Side-chain swaps in a nanobody modelled against an acylphosphatase

A threonine in a loop, just past the end of a strand, marked the site on this target, an acylphosphatase from Vagococcus sp. The binder was a 112-residue nanobody (VHH). No experimental measurements were used, and all structures and binding effects are computational predictions.

Target sequence: MKGMTDMKIAMTASGKVQGVGFRYTIQLLATQMNITGIVKNQSSGDVYIEACGSKESVQAFIEKVRNSPSCFCRVDHLYLDTSKKIGDYATFSIIY

Starting binder: EVQLVESGGGLVQAGGSLRLSCVASGISVSTSLLAWYRQPPGNERDWVATIFREAIGYADSVKGRFTVSRDNAKNTLYLQMNSLEPEDTATYYCWDHWNDIWGQGTLVTVSS

The predicted pose of the binder on its target:
């Protein structure tokens, strides 16, 4: 059974975030924190993320993503979007 | 008990600026996931901006014109609105995402 979800948020990371293993790092981090959702590259060079989970887990996940979750990436801005209608996800998946 | 009180709305001409305030109690603006929404007359609430710590997001319609900030000493969230357009006319609300608490709103009217 996946964890209970009481927070859903969309975010977009900009910076050195494509071609540096960022999506894989995000998937691993999310899975470890019981976050479900998706991550995908955007044609703009940004990375789009939808995250679902407990308030505490989602808030901690946002902080880790903003602070560049690996030494190979650099997150210059993290744009949050609380308006998105985000569905239910069973896992955290990379979407191409 | 969490309370959010917006203020600073009013009538402004297109091209003008306003700063809205949202005074919080029962939570800390420095550690809360907070958002601004607006409700144009006769429409649903639309997202404007969200802030959590150093992460900030804006709706496309307001990017470059609106800026969210906080004053931790006054426990207050701000929305600086520049280059206002008649389409920005709405009641503006602050929202505490975690507790699902809304303020009562402040009306902004932008005349042409």
């Amino acid at each position: 059974m996946k964890g209970m979800t009481d927070m859903k948020i969309a975010m977009t990371a900009s910076g050195k975030v494509q071609g540096v293993g960022f999506r894989y790092t995000i998937q691993l981090l999310a899975t470890q924190m019981n976050i479900t959702g998706i991550v995908k590259n955007q044609s703009s060079g940004d990375v789009y993320i939808e995250a679902c989970g407990s308030k505490e887990s989602v808030q901690a996940f946002i902080e880790k993503v903003r602070n560049s979750p690996s030494c190979f990436c650099r997150v210059d801005h993290l744009y949050l979007d609380t308006s998105k209608k985000i569905g239910d996800y069973a896992t955290f998946s990379i979407i191409y | 008990e969490v309370q959010l009180v917006e203020s600073g709305g009013g009538l402004v001409q297109a091209g003008g600026s306003l700063r809205l305030s949202c005074v919080a109690s029962g939570i800390s603006v420095s550690t809360s996931l907070l958002a601004w929404y607006r409700q144009p007359p006769g429409n649903e609430r639309d997202w404007v901006a969200t802030i959590f710590r150093e992460a900030i997001g804006y709706a496309d319609s307001v990017k470059g014109r609106f800026t969210v900030s906080r004053d931790n000493a006054k426990n207050t969230l701000y929305l600086q609105m520049n280059s206002l357009e008649p389409e920005d006319t709405a009641t503006y609300y602050c929202w505490d995402h975690w507790n699902d608490i809304w303020g009562q709103g402040t009306l902004v009217t932008v005349s042409s």

Numbering runs sequentially along each chain and follows no antibody scheme. At the start, that threonine, target T82, was hydrogen-bonded to binder Y37 and W47 of the framework and T50 of CDR2. The rest of CDR2 lay along the target's L78–L80 strand and against a helix bearing Q59, I62 and E63. Binder L33 of CDR1 and H97 of CDR3 rested on target M7, and binder W98 on target K55. Each round swapped binder residues in the running best, initially this starting design.

In round 1, E54Y made for a binder predicted to be essentially unchanged against the target. In CDR2, E54 had only grazed target R66 and N67, whereas the tyrosine packed on R66. Binder L33 also gained contact with target I9, and binder H97 a hydrogen bond to the backbone of target K8. The contacts did not explain why these gains brought no benefit, and E54 was retained.

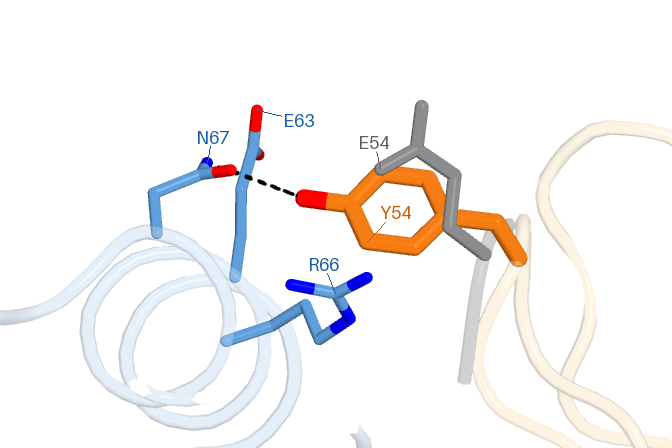
E54Y beside target E63, R66 and N67, with the old side chain gray, the new one orange and target residues blue. These views use one predicted model apiece and draw its polar contacts as dashes; some don't hold up in repeat predictions, and the text doesn't count them.

In round 2, predicted affinity following F52M/G57F decreased relative to the running best. Within CDR2, F52 had packed on target Q59, I62 and E63, while G57 had brushed Y79 and L80. The variant could not be placed reliably and was dropped. Either trading a rigid ring for a flexible chain or adding bulk at the glycine could have been responsible.

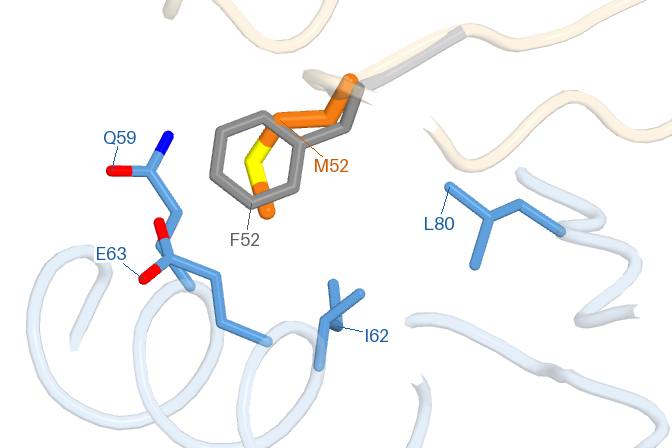
F52M laid onto the earlier pose, with target Q59, I62, E63 and L80.

Given T50L/F52L in round 3, the binder was expected to bind the target worse. T50 had packed on target L80 and T82 and hydrogen-bonded to the latter. Leucine has no hydroxyl for that bond, nor a flat face to match F52. The modelled pose was uncertain, the two effects could not be separated, and neither swap was kept.

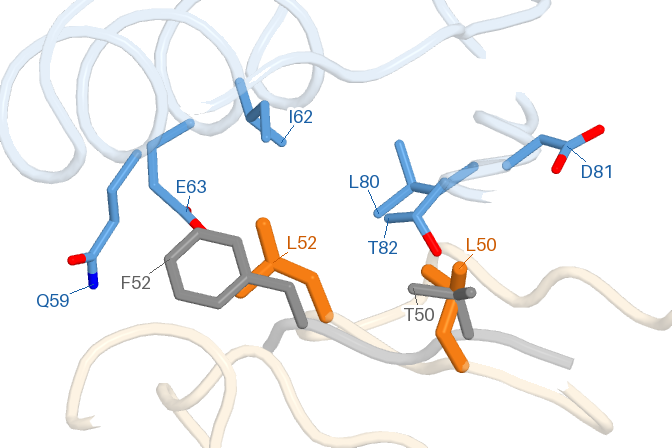
T50L/F52L with target Q59, I62, E63, L80, D81 and T82.

F52W/I56V, applied in round 4, yielded a looser binder in the model. I56 of CDR2 had formed a backbone-to-backbone hydrogen bond with target L78, which valine could in principle also make. The larger tryptophan may have crowded the helix, but without a dependable pose this remained conjecture. The running best stood.

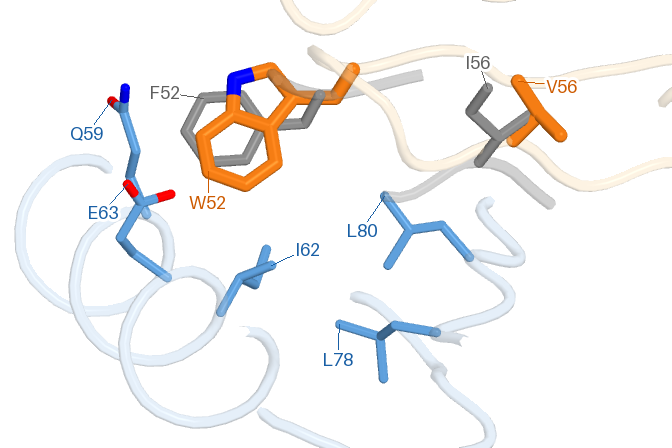
F52W/I56V with target Q59, I62, E63, L78 and L80.

The A55S variant of round 5 was predicted to bind better. In CDR2, A55 had packed on target L78 and L80. Serine kept only the L80 contact, and the backbone bond from binder I56 to target L78 disappeared. A small polar residue may suit this partly exposed spot, although the contacts themselves did not account for the gain. This variant became the running best.

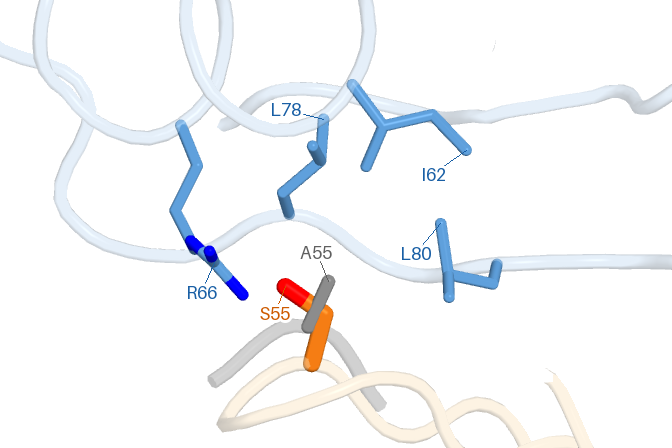
A55S with target I62, R66, L78 and L80.

In round 6, F52S/I56A made for a worse predicted binder. Both swaps shortened side chains, at F52 on the target helix and at I56, which now only skimmed target L78, Y79 and L80. No clear binding arrangement emerged, perhaps because too much packing surface had been removed. The pair was discarded.

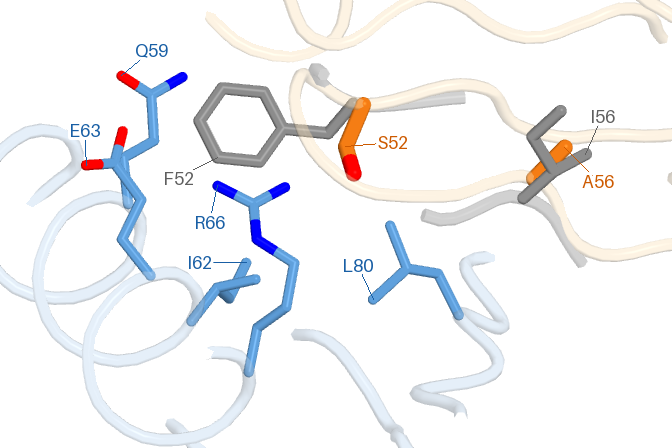
F52S/I56A laid onto the earlier pose, with target Q59, I62, E63, R66 and L80.

Following F52L/G57R in round 7, computed affinity fell sharply. The ring on target Q59, I62 and E63 was again replaced, and a long, charged chain took the place of a glycine lying near target L80. The model could not settle on a pose, leaving each swap's share unknown. Neither was carried forward.

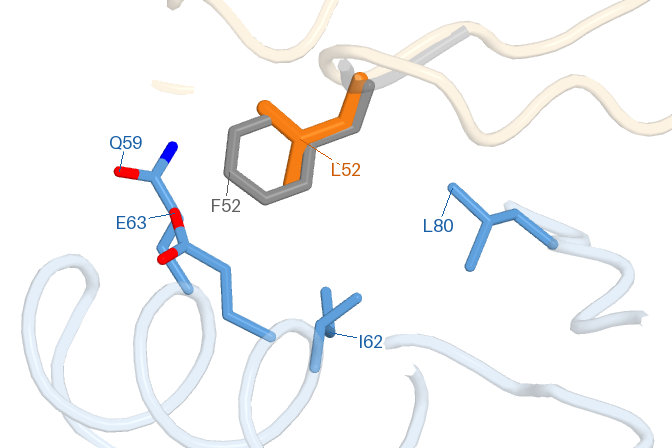
F52L laid onto the earlier pose, with target Q59, I62, E63 and L80.

With A35Y/F52W in round 8, the binder was expected to bind far worse. A35 of CDR1 had lightly touched target T82, which binder side chains already surrounded. A tyrosine there and a tryptophan against the helix may have demanded more room than existed, though no trustworthy pose was available to confirm this. The running best still carried A55S alone.

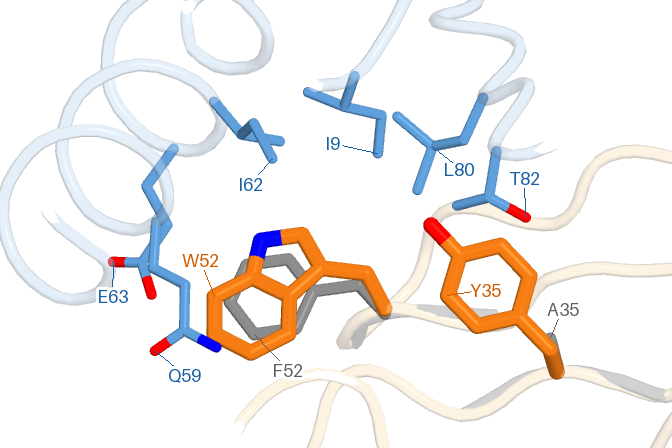
A35Y/F52W laid onto the earlier pose, with target I9, Q59, I62, E63, L80 and T82.

Applied in round 9, I56N/H97Y yielded a tighter predicted binder. Where I56 had scarcely met the target strand, N56 formed a backbone-to-backbone hydrogen bond with L80. Y97 kept the histidine's packing on target M7 and added a hydrogen bond to the backbone of K8, while binder T50 lost its packing on target L80. The new bonds to two separate strands plausibly outweighed that loss. Both swaps entered the running best, with no way to apportion the credit.

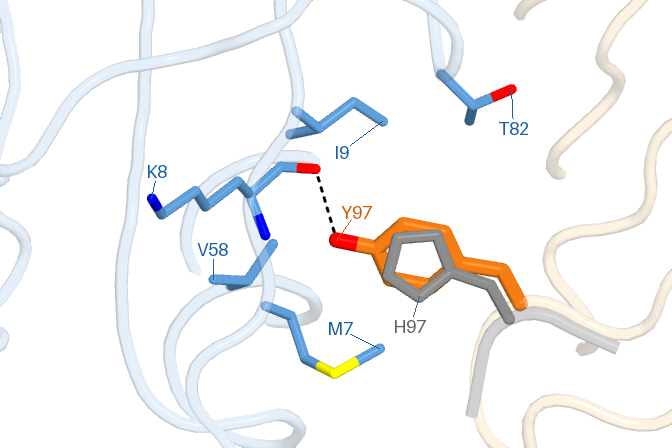
H97Y with target M7, K8, I9, V58 and T82.

The F52I variant of round 10 was predicted to bind far worse. F52 by now packed on target L80 as well as Q59, I62 and E63, and with isoleucine the pose became unreliable. This lone swap suggested that a greasy side chain was not enough and that shape mattered between helix and strand. F52 stayed.

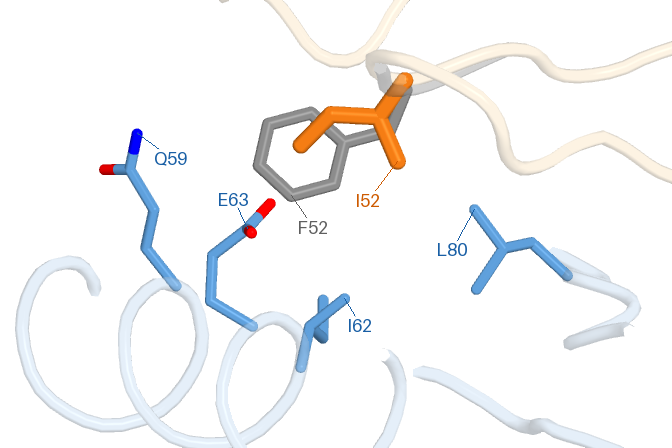
F52I with target Q59, I62, E63 and L80.

In round 11, T50I/Y97F made for a much worse binder in the prediction. Each swap removed a hydroxyl, at T50 from a residue hydrogen-bonded to target T82, and at Y97 from one hydrogen-bonded to the backbone of target K8. The complex could not be modelled with confidence, and the pair was set aside. Both designs lacking T50 had now lost ground, though each carried another swap.

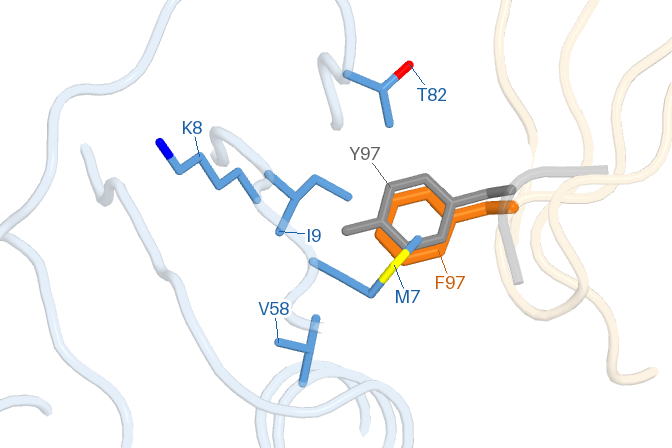
Y97F with target M7, K8, I9, V58 and T82.

Predicted affinity after F52V, in round 12, dropped steeply. Valine branches close to the backbone like isoleucine and is shorter still, so it probably could not span the space from target L80 to Q59, I62 and E63. Its placement was again uncertain, and the running best was unchanged.

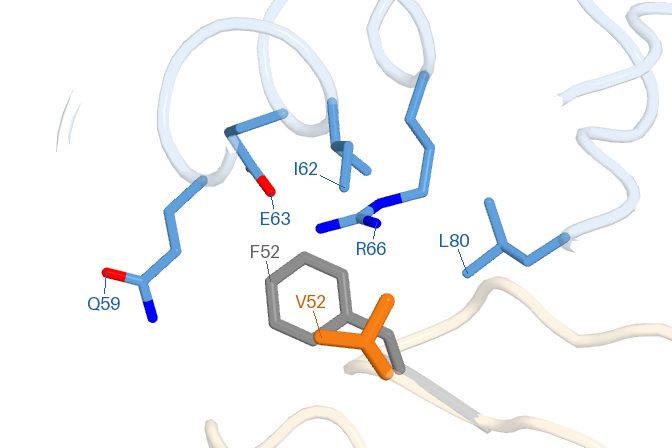
F52V with target Q59, I62, E63, R66 and L80.

Given F52H/R53Y in round 13, the binder was expected to bind better. H52 gave up the packing on target Q59, I62 and E63 but kept L80, and it packed on R66 and hydrogen-bonded to it through both backbone and side chain. Y53 exchanged the arginine's salt bridge with target E63 for packing on E63 and R66, and binder S55 gained a hydrogen bond to R66. Histidine preserved a compact, flat ring, while removing R53 may have eased repulsion from the target's arginine. Both swaps were adopted, their separate contributions unresolved.

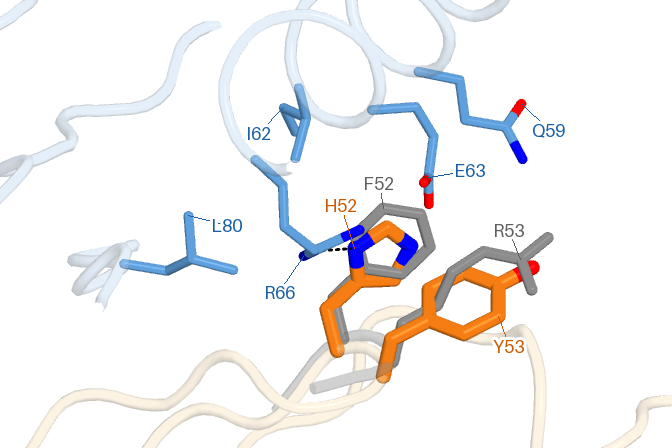
F52H/R53Y with target Q59, I62, E63, R66 and L80.

Y97L, applied in round 14, yielded a far looser binder in the model. Tyrosine had packed on target M7 and T82 and bonded to the K8 backbone, but leucine retained only M7. Binder W95 also lost its packing on target T82. The position appeared to need the reach and flat surface of a ring, and Y97 was kept.

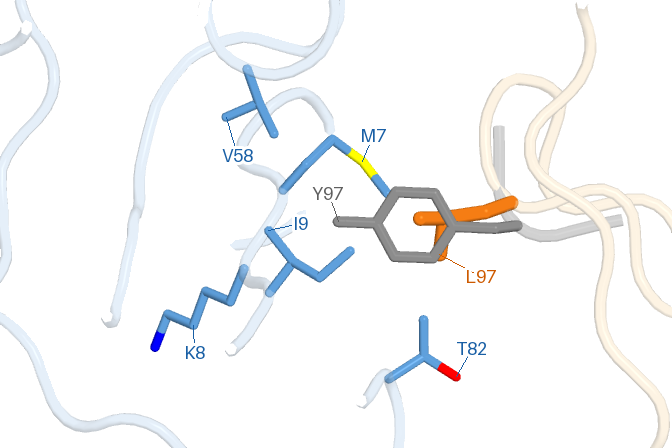
Y97L with target M7, K8, I9, V58 and T82.

The N56W/Y97F variant of round 15 was predicted to bind better. W56 preserved the backbone bond with target L80 and added packing on H77 and Y79. F97 gave up the hydrogen bond to target K8 but packed on K8 and I9 as well as M7 and T82. Broader aromatic packing probably repaid the lost bond, although neither swap was tested alone. Both joined the running best. That Y97F was tolerated here pointed toward T50I as the problem in round 11, albeit in a different background.

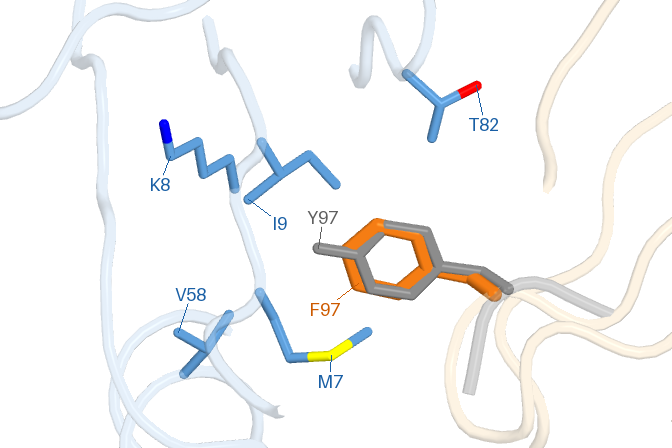
Y97F with target M7, K8, I9, V58 and T82.

In round 16, L33I/Y53M made for a far worse predicted binder. L33 had grazed target I9, I62, L80 and T82, and isoleucine grazed only I62. Methionine hardly reached target E63 and R66, on which Y53 had packed. Binder H52 lost target L80, and binder W98 lost target V58 while gaining E56. Packing seemed to have loosened across the site, and the pair was rejected.

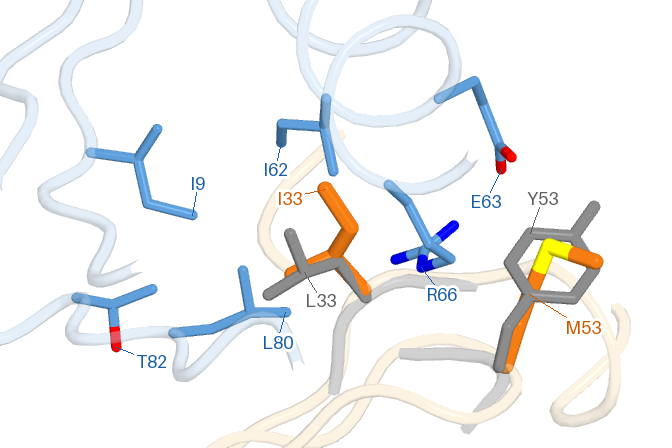
L33I/Y53M with target I9, I62, E63, R66, L80 and T82.

The best design overall came from round 15 and differed from the start by F52H/R53Y/A55S/I56W/H97F. It was predicted to bind far better than the starting nanobody, with a confidently modelled interface.

Final binder: EVQLVESGGGLVQAGGSLRLSCVASGISVSTSLLAWYRQPPGNERDWVATIHYESWGYADSVKGRFTVSRDNAKNTLYLQMNSLEPEDTATYYCWDFWNDIWGQGTLVTVSS

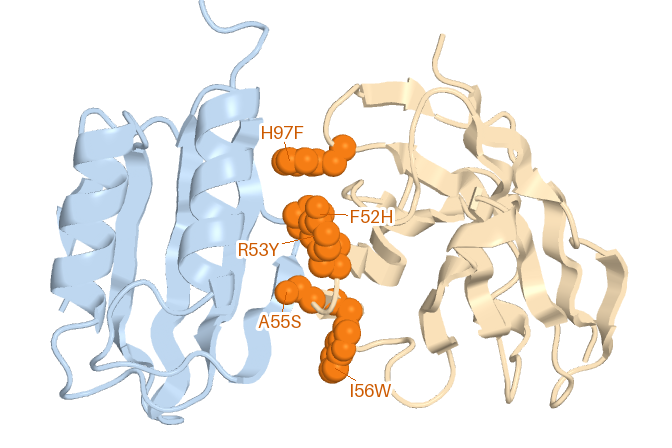
The final complex, with the target pale blue, the binder pale orange and side chains differing from the start as orange spheres.

The predictions favored keeping binder Y37, W47 and T50 as hydrogen-bonding partners of target T82. Around target R66, they favored histidine at binder 52 and tyrosine at 53 as a pair, with serine at 55. Along the target's H77–L80 strand, the preferred design had a backbone bond to L80 and a broad tryptophan at binder 56 covering H77 and Y79. Target M7, K8 and I9 suited an aromatic ring at binder 97, with binder W98 lying on the adjacent helix from K55 to I62.

The clearest things to avoid were branched aliphatic residues in place of the rings at binder 52 and 97, since each such single swap sharply lowered predicted binding. Evidence from paired swaps alone also argued against leucine or isoleucine at 50, tryptophan at 52, bulk at 35 or 57, and isoleucine at 33 combined with methionine at 53.